Designing a minibinder against a DUF7674 family protein

Our target is a DUF7674 family protein from Actinomycetospora.

Target sequence: MGSNDDVPINEDDGRRVAEAIAATSSVAGELVRDHEAEHGEILPTLLLDEIGQWFVDTLGRDANACRAVDAVSELYETGDDDIQTIVVTGFLEAMPHVGHTGREVVDQLSGALRAELRGMENRTPN

Starting binder: PPLSEKDQKKVEALKKLMERRILEKAKYGVVDFSPEEVEEVLKNLDEVMEAAKQGKSPKEIKEMVEKYPKLARVFPPGKGGVFYDVYQILEKR

Predicted structure:
């Protein structure tokens, strides 16, 4: 029995994440295409980290970044455990910690994502 | 067997993401790592990601990470986490 029971490997998750983000704007579509062209496939955790950095770097003031983040929120709220884990580790972990530059963008997250982030911060050891 | 050059570049991209997060967490005080501990974690990450480039299985990678408590604390090797993409690369090669 050679399966890796601890790690779900599902190429459909990468495609689902990428398609949801790309559908939000031509700018998000370009970001997804550039990611896929560079790597030859979708790396969903890395892609979501890139989206998170874009959101933070623009301080939540770029309408296209905000729409992409809305799609990430929907993925989290409607996704299975695998999708939720990818969103948490790719996107939420890219968010600034309390007291640091850009932290105010967290106030724009959906209630579900914001609650998850706060739960992560309470569980993450120093 | 070692991953293709293309797959090794994917692993390198994920390593850079993880290095950035280690450095940011230490810089902002999210983890209480001394400079020496940061260097230790970065070195352990390098060893793990090199093993991935050499084609070690996801099980072998998980076992390596579990031997490095500080690295495992930042990046749990099990279900989910940033290692998801590493395991995707290894399983598809």
């Amino acid at each position: 029995m050679g399966s890796n029971d601890d790690v779900p490997i599902n190429e459909d998750d990468g495609r689902r994440v990428a398609e949801a983000i790309a559908a939000t704007s031509s700018v998000a579509g370009e970001l997804v295409r550039d990611h896929e062209a560079e790597h030859g496939e979708i790396l969903p955790t890395l892609l979501l980290d890139e989206i998170g950095q874009w959101f933070v770097d623009t301080l939540g003031r770029d309408a296209n970044a905000c729409r992409a983040v809305d799609a990430v929120s929907e993925l989290y709220e409607t996704g299975d455990d695998d999708i939720q884990t990818i969103v948490v580790t790719g996107f939420l972990e890219a968010m600034p910690h309390v007291g640091h530059t850009g932290r105010e963008v967290v106030d724009q997250l959906s209630g579900a994502l914001r609650a998850e982030l706060r739960g992560m911060e309470n569980r993450t050891p120093n | 067997p070692p991953l293709s050059e293309k797959d090794q570049k994917k692993v390198e991209a994920l390593k850079k993401l993880m290095e950035r997060r280690i450095l940011e967490k230490a810089k902002y005080g999210v983890v209480d790592f001394s400079p020496e501990e940061v260097e230790e974690v970065l070195k352990n990450l390098d060893e793990v990601m090199e093993a991935a480039k050499q084609g070690k299985s996801p099980k072998e990678i998980k076992e390596m990470v579990e031997k490095y408590p500080k690295l495992a604390r930042v990046f749990p090797p099990g279900k989910g986490g940033v290692f998801y993409d590493v395991y995707q690369i290894l399983e598809k090669r």

Every structure and binding outcome here comes from computational prediction, and none has been measured.

We begin with K to R at position 92, in the binder's fifth helix, where the lysine forms salt bridges with target E11 and E41. The predicted outcome is a less stable complex. Arginine holds on to E41 but loses E11, which suggests that charge alone is not enough here. The starting design remains the running best.

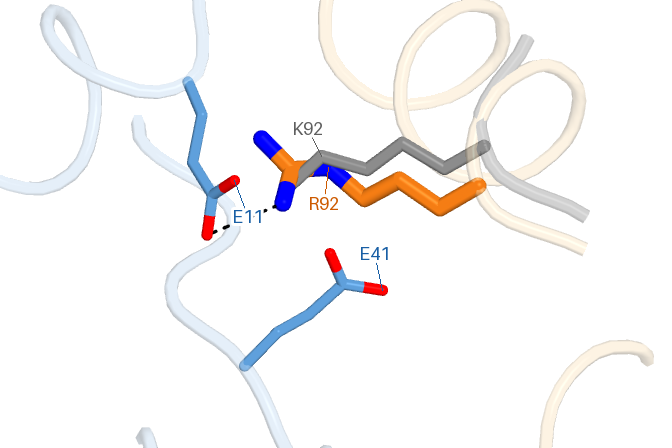
K to R at position 92 beside target E11 and E41, with the old side chain gray, the new one orange and target residues blue. Dashes in these pictures mark polar contacts in a single prediction; the text goes by what most predictions agree on, which may be fewer bonds.

Next we combine P to T at position 58, Y to F at position 84 and E to W at position 91. Binder P58 has no steady contact, and E91 rests on target I9. Y84 sits against target P44 and I86, hydrogen bonding to D13 and the N10 backbone. This variant is predicted to match the running best. The threonine bonds to target D6, the tryptophan covers V7 through I9, and the phenylalanine trades hydrogen bonds for packing. Gains and losses may cancel, and we keep none of them.

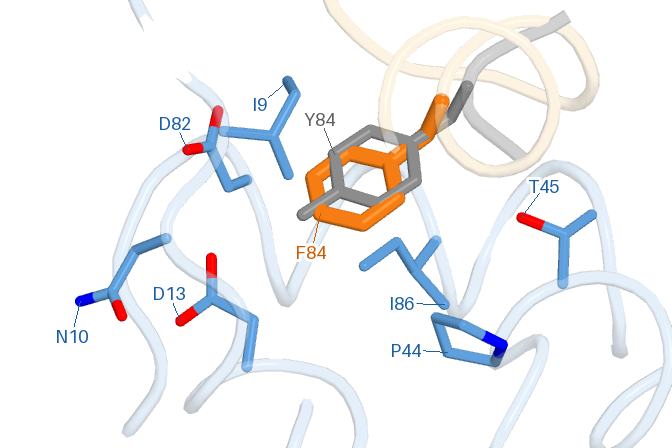
Y to F at position 84, with target I9, N10, D13, P44 and I86.

Now take Y to S at position 28, in the first helix, where the ring leans on target H100. Predicted affinity shows no real departure from the running best. Serine touches target H97 instead, so the ring seems dispensable, but we leave it in place.

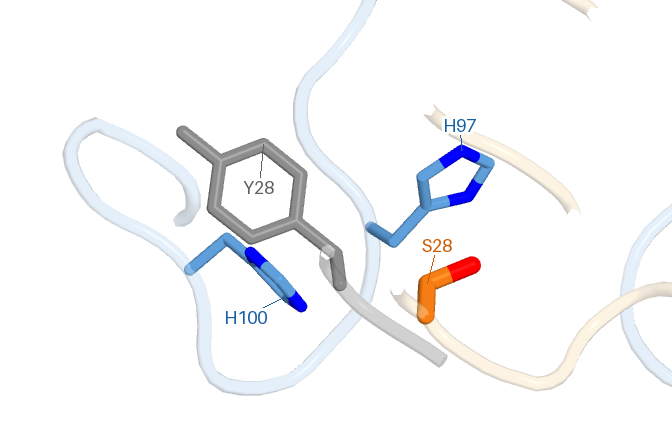
Y to S at position 28, with target H97 and H100.

We pair G to A at position 80 with Q to H at position 88. The loop glycine grazes target T85, while the fifth-helix glutamine touches target I9 and hydrogen bonds to E41 and the I42 backbone. The modelled interface is plausibly as stable as before. Alanine settles against T85, and histidine loses the I42 bond but preserves the one to E41, which may suffice. Neither mutation is kept.

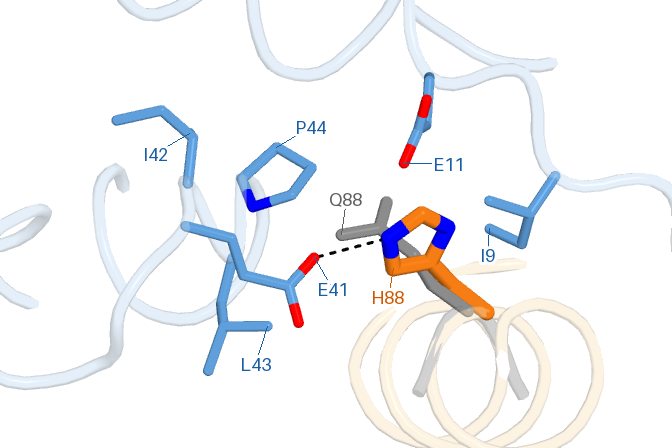
Q to H at position 88, with target I9, E11, E41 and I42.

Consider A to V at position 52 with E to Q at position 91. The alanine, in the second helix, has no steady target contact, and the glutamate lies against target I9. Together, the mutations are predicted to stabilize the complex. Glutamine adds a hydrogen bond to the I9 backbone and removes a negative charge near an acidic surface. That is an appealing explanation, although the valine, still without a contact, could help indirectly. Both enter the running best.

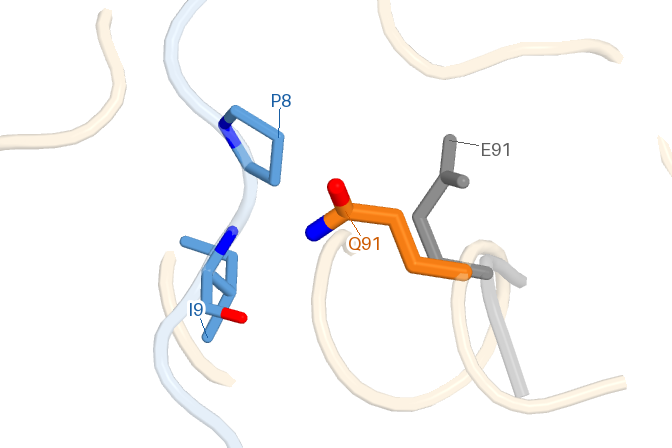
E to Q at position 91, with target P8 and I9.

Then comes G to Q at position 81, a loop residue that brushes target T85 and T89. With this in place, the binder is expected to underperform the running best. Glutamine makes only glancing contacts with target T45, T85 and T89. These do not explain the decline, though the loop may need glycine's flexibility, and we retain it.

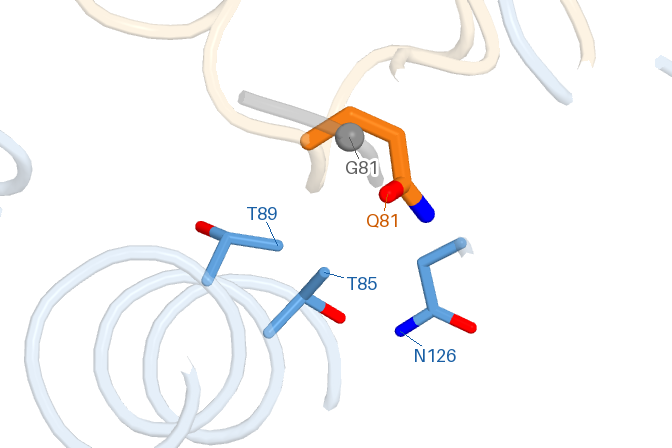
G to Q at position 81, with target T85, T89 and N126.

In the third helix we try K to R at position 62, where lysine has no lasting target contact. Computed affinity stays level with the running best. Arginine only skims target D5, probably too lightly to matter, so lysine stays.

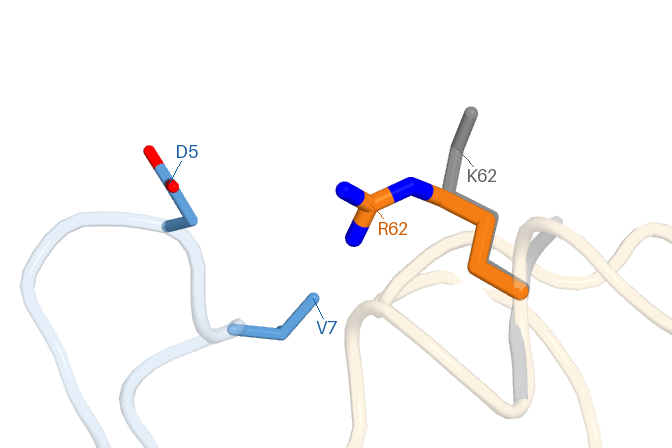
K to R at position 62, with target D5 and V7.

Now we make Q to L at position 88, where glutamine hydrogen bonds to target E41 and the I42 backbone. The predicted interface is plausibly less stable. Leucine lies against target I9 and E11, but its hydrocarbon side chain cannot form either bond. Packing seems a poor substitute for those polar contacts, and we keep glutamine.

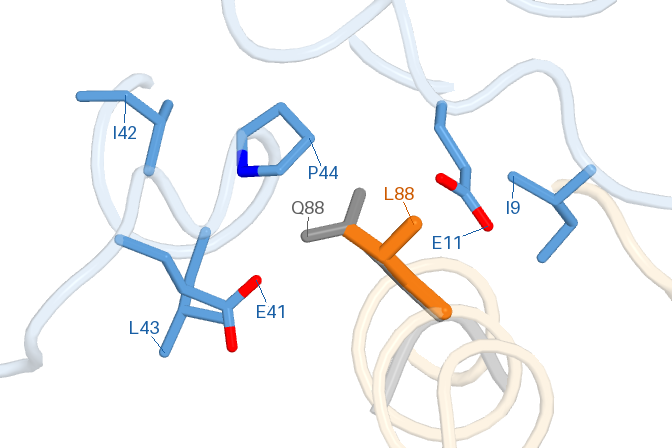
Q to L at position 88, with target I9, E11, E41 and I42.

Turn to R to E at position 21, in the first helix. This arginine forms salt bridges with target D49 and E93 and hydrogen bonds to the backbone of T89 and G90. The mutation destabilizes the modelled complex. Those interactions vanish, and glutamate now faces the like charge of E93. Binder K25 picks up a salt bridge to E93, apparently without making up the loss, so arginine stays.

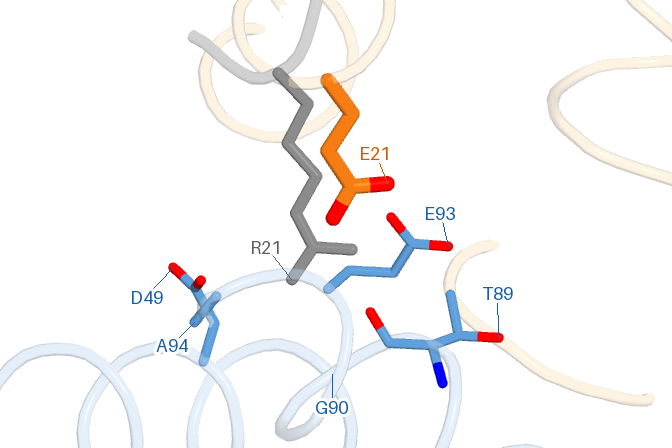
R to E at position 21, with target D49, T89, G90 and E93.

We revisit K to R at position 62, adding R to F at position 73. The lysine has no steady partner, and the fourth-helix arginine rests on target P125 and N126. In the prediction, this binder appears to match the running best. Binder R62 now forms a salt bridge with target D6, and F73 covers the same residues as its predecessor. Contacts with the target's chain ends may count for little, and neither mutation is adopted.

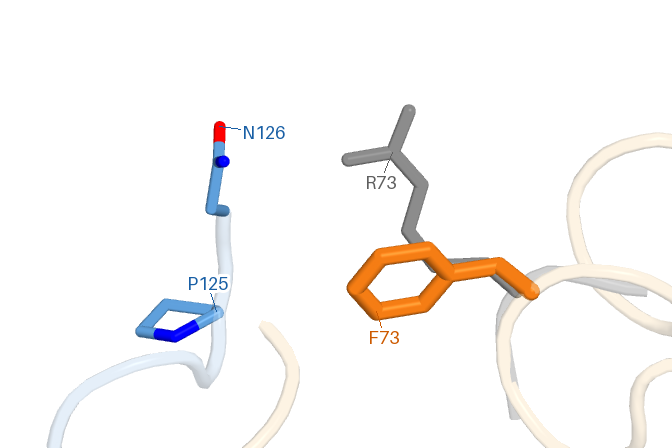
R to F at position 73, with target P125 and N126.

Next are Q to A at position 88 and Q to R at position 91. The first glutamine bonds to target E41 and the I42 backbone, the second to the I9 backbone. Predicted affinity falls far below the running best. Alanine merely touches I9, arginine hardly reaches target V7, and binder Y87 loses I9 as well. Losing the hydrogen bonds at both positions probably loosens this helix, though we cannot divide the blame. Both glutamines stay.

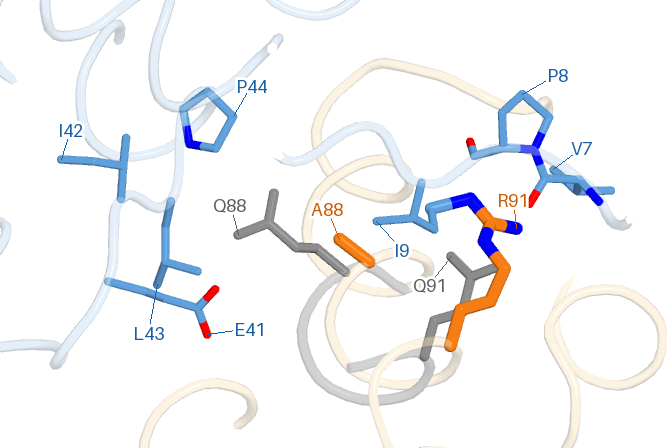
Q to A at position 88 and Q to R at position 91, with target V7, I9, E41 and I42.

We combine L to F at position 17 with Q to N at position 88. The first-helix leucine sits on target L46 and D49, and the glutamine bonds to target E41 and I42. The resulting interface is plausibly less stable in the model. Phenylalanine adds contact with target T45, but asparagine only touches I9, and binder Q91 loses its bond to the I9 backbone. Asparagine may be too short to reach glutamine's partners, although the larger ring could also contribute. We discard both.

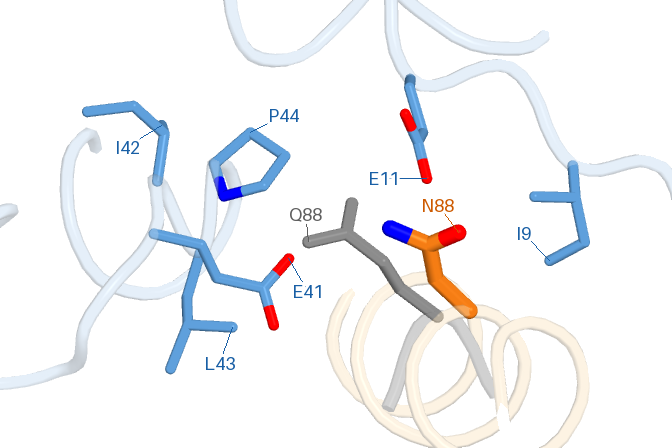
Q to N at position 88, with target I9, E11, E41 and I42.

Now comes Y to F at position 87, a fifth-helix ring lying on target I9. The predicted outcome leaves the complex essentially unchanged in stability. Phenylalanine makes the same contact, suggesting that the hydroxyl adds little. The running best keeps tyrosine.

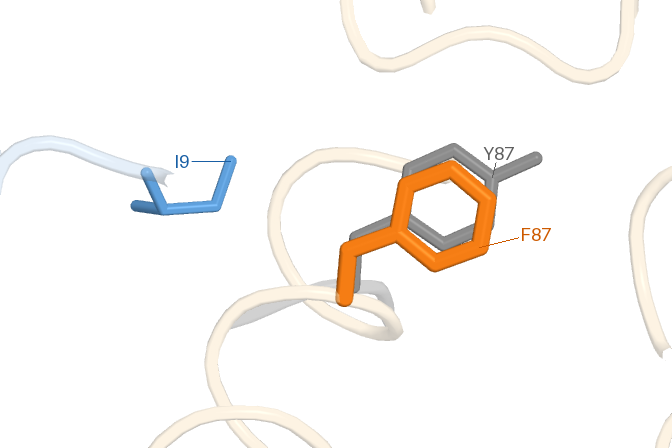
Y to F at position 87, with target I9.

We pair K to M at position 10 with Q to E at position 88. The first-helix lysine lies along target H39 and L43 and forms a salt bridge with E41, which also accepts a hydrogen bond from the glutamine. This binder is expected to underperform the running best by a wide margin. Methionine retains H39 and L43, while glutamate scarcely touches target I42 and P44. Both lose E41, and the added negative charge probably compounds the damage. Neither is kept.

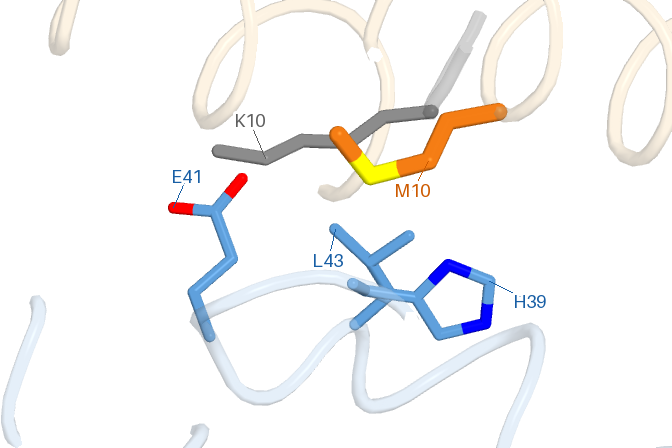
K to M at position 10, with target H39, E41 and L43.

We return to Y to F at position 84, this time alone. The fifth-helix tyrosine nestles against target I9, P44 and I86 and hydrogen bonds to D13 and the N10 backbone. Computed affinity improves on the running best. Phenylalanine gives up those bonds but retains the packing and touches D13, while binder Q91 gains a hydrogen bond to target E11 and K25 a salt bridge to E93. Perhaps the hydroxyl's bonds do not repay the cost of removing it from water. Its earlier trial had different companions and a different background, which may have masked the benefit. We carry F84 forward.

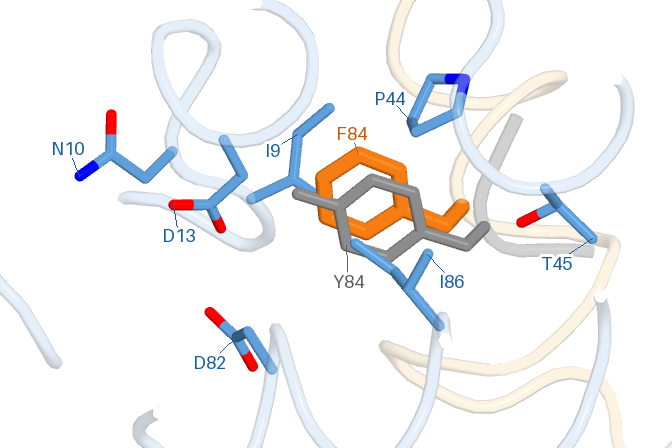
Y to F at position 84, with target I9, N10, D13, P44 and I86.

Now we make L to R at position 23, V to P at position 30 and F to R at position 84. The first-helix leucine has no steady contact, the loop valine grazes target H97, T124 and P125, and the phenylalanine lies among target I9, D13, P44 and I86. The predicted interface is plausibly more stable. Binder R23 still has no partner, while P30 settles on T124 and P125, and nearby Y28 gains a backbone hydrogen bond to H97. Binder R84 keeps the hydrophobic contacts and bonds to the target's N10 backbone. Its long, positively charged side chain may suit this acidic neighborhood, but no mutation can take sole credit. All three join the running best.

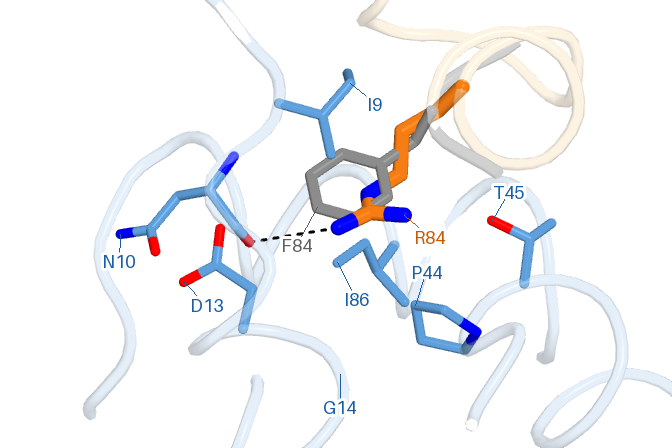
F to R at position 84, with target I9, N10, D13, P44 and I86.

Next we try K to R at position 10, E to G at position 24 and R to A at position 84. The lysine contacts target H39, E41 and L43, and the glutamate brushes H100. The arginine rests on target I9, P44 and I86 and bonds to N10. This combination is predicted to destabilize the complex greatly. Binder R10 keeps the E41 salt bridge and bonds to the H39 backbone but leaves L43, while G24 and A84 barely reach the target. Emptying the site around position 84 is a likely cause, and glycine may also weaken the first helix. We keep none.

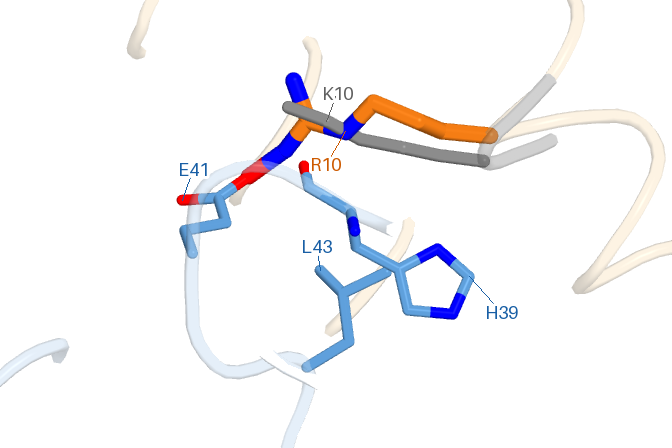
K to R at position 10, with target H39, E41 and L43.

Within the fifth helix we make R to S at position 84, D to P at position 85 and Y to F at position 87. The arginine occupies its site by target I9, P44 and I86, and the tyrosine touches I9. The aspartate hydrogen bonds to the target's T45 side chain and the backbone of T45 and L46. The modelled binder appears to fall far short of the running best. It shifts on the target, S84 and F87 have no steady contact, and P85 just grazes T45. Since F87 was tolerated alone, suspicion falls on the small serine and on proline, which cannot reproduce aspartate's bonds and may distort the helix. The variant is set aside.

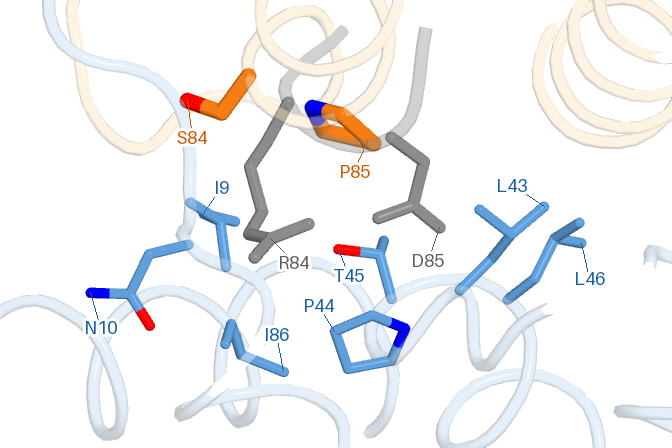
R to S at position 84 and D to P at position 85, with target I9, P44, T45, L46 and I86.

We also test P to D at position 30, R to L at position 84 and Q to N at position 91. Proline rests on target T124 and P125, arginine contacts I9, N10, P44 and I86, and glutamine bonds to E11 and the I9 backbone. Predicted affinity declines steeply from the running best. Aspartate bonds to target H97, but leucine retains only I9 and I86, and asparagine has no steady contact. Shorter side chains at positions 84 and 91 may lack the necessary reach, though their effects cannot be separated from the loop mutation. None is carried forward.

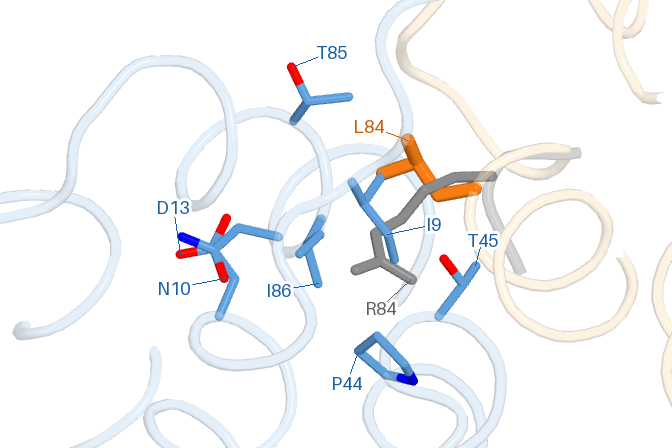
R to L at position 84, with target I9, N10, P44 and I86.

The overall best therefore carries L to R at position 23, V to P at position 30, A to V at position 52, Y to R at position 84 and E to Q at position 91. It is predicted to bind far better than the starting design, with a confidently modelled interface.

Final binder: PPLSEKDQKKVEALKKLMERRIREKAKYGPVDFSPEEVEEVLKNLDEVMEAVKQGKSPKEIKEMVEKYPKLARVFPPGKGGVFRDVYQILQKR

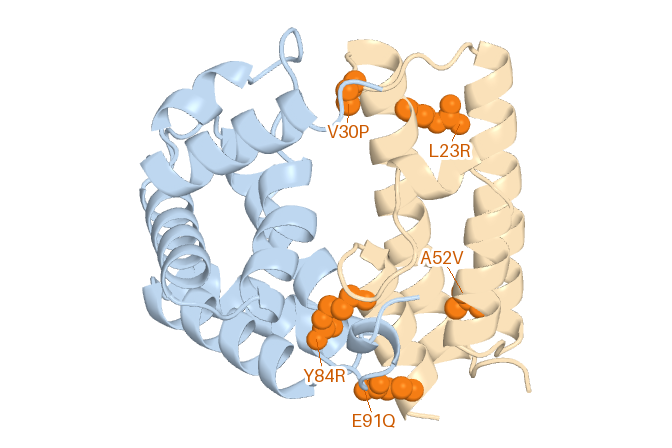
The final complex, with the target pale blue, the binder pale orange and side chains that differ from the start as orange spheres.

So what does this target want? The predictions favor positive charges and hydrogen bond donors facing its acidic surface. Binder R21 pairs with target D49 and E93, supported by R20 at D49, while K10 and K92 engage target E41. Lysine is preferred to arginine at position 92.

The binder's fifth helix carries much of the interface. At position 84, the predictions favor a large side chain, such as phenylalanine or arginine, spanning target I9, P44 and I86. They support keeping D85 against target T45 and L46, an aromatic ring at position 87, and glutamine at position 91 for the target's I9 backbone. Position 88 seems to need a donor that reaches target E41, with glutamine retained and histidine apparently tolerated. Positions 28, 62 and 73 look more forgiving.

The predictions argue against an acid at position 21, leucine at position 88 and glutamine in place of G81. With less certainty, because these mutations came in groups, they also discourage an acid at position 88, proline at position 85, removing the charge at position 10, and short side chains at positions 84, 88 and 91.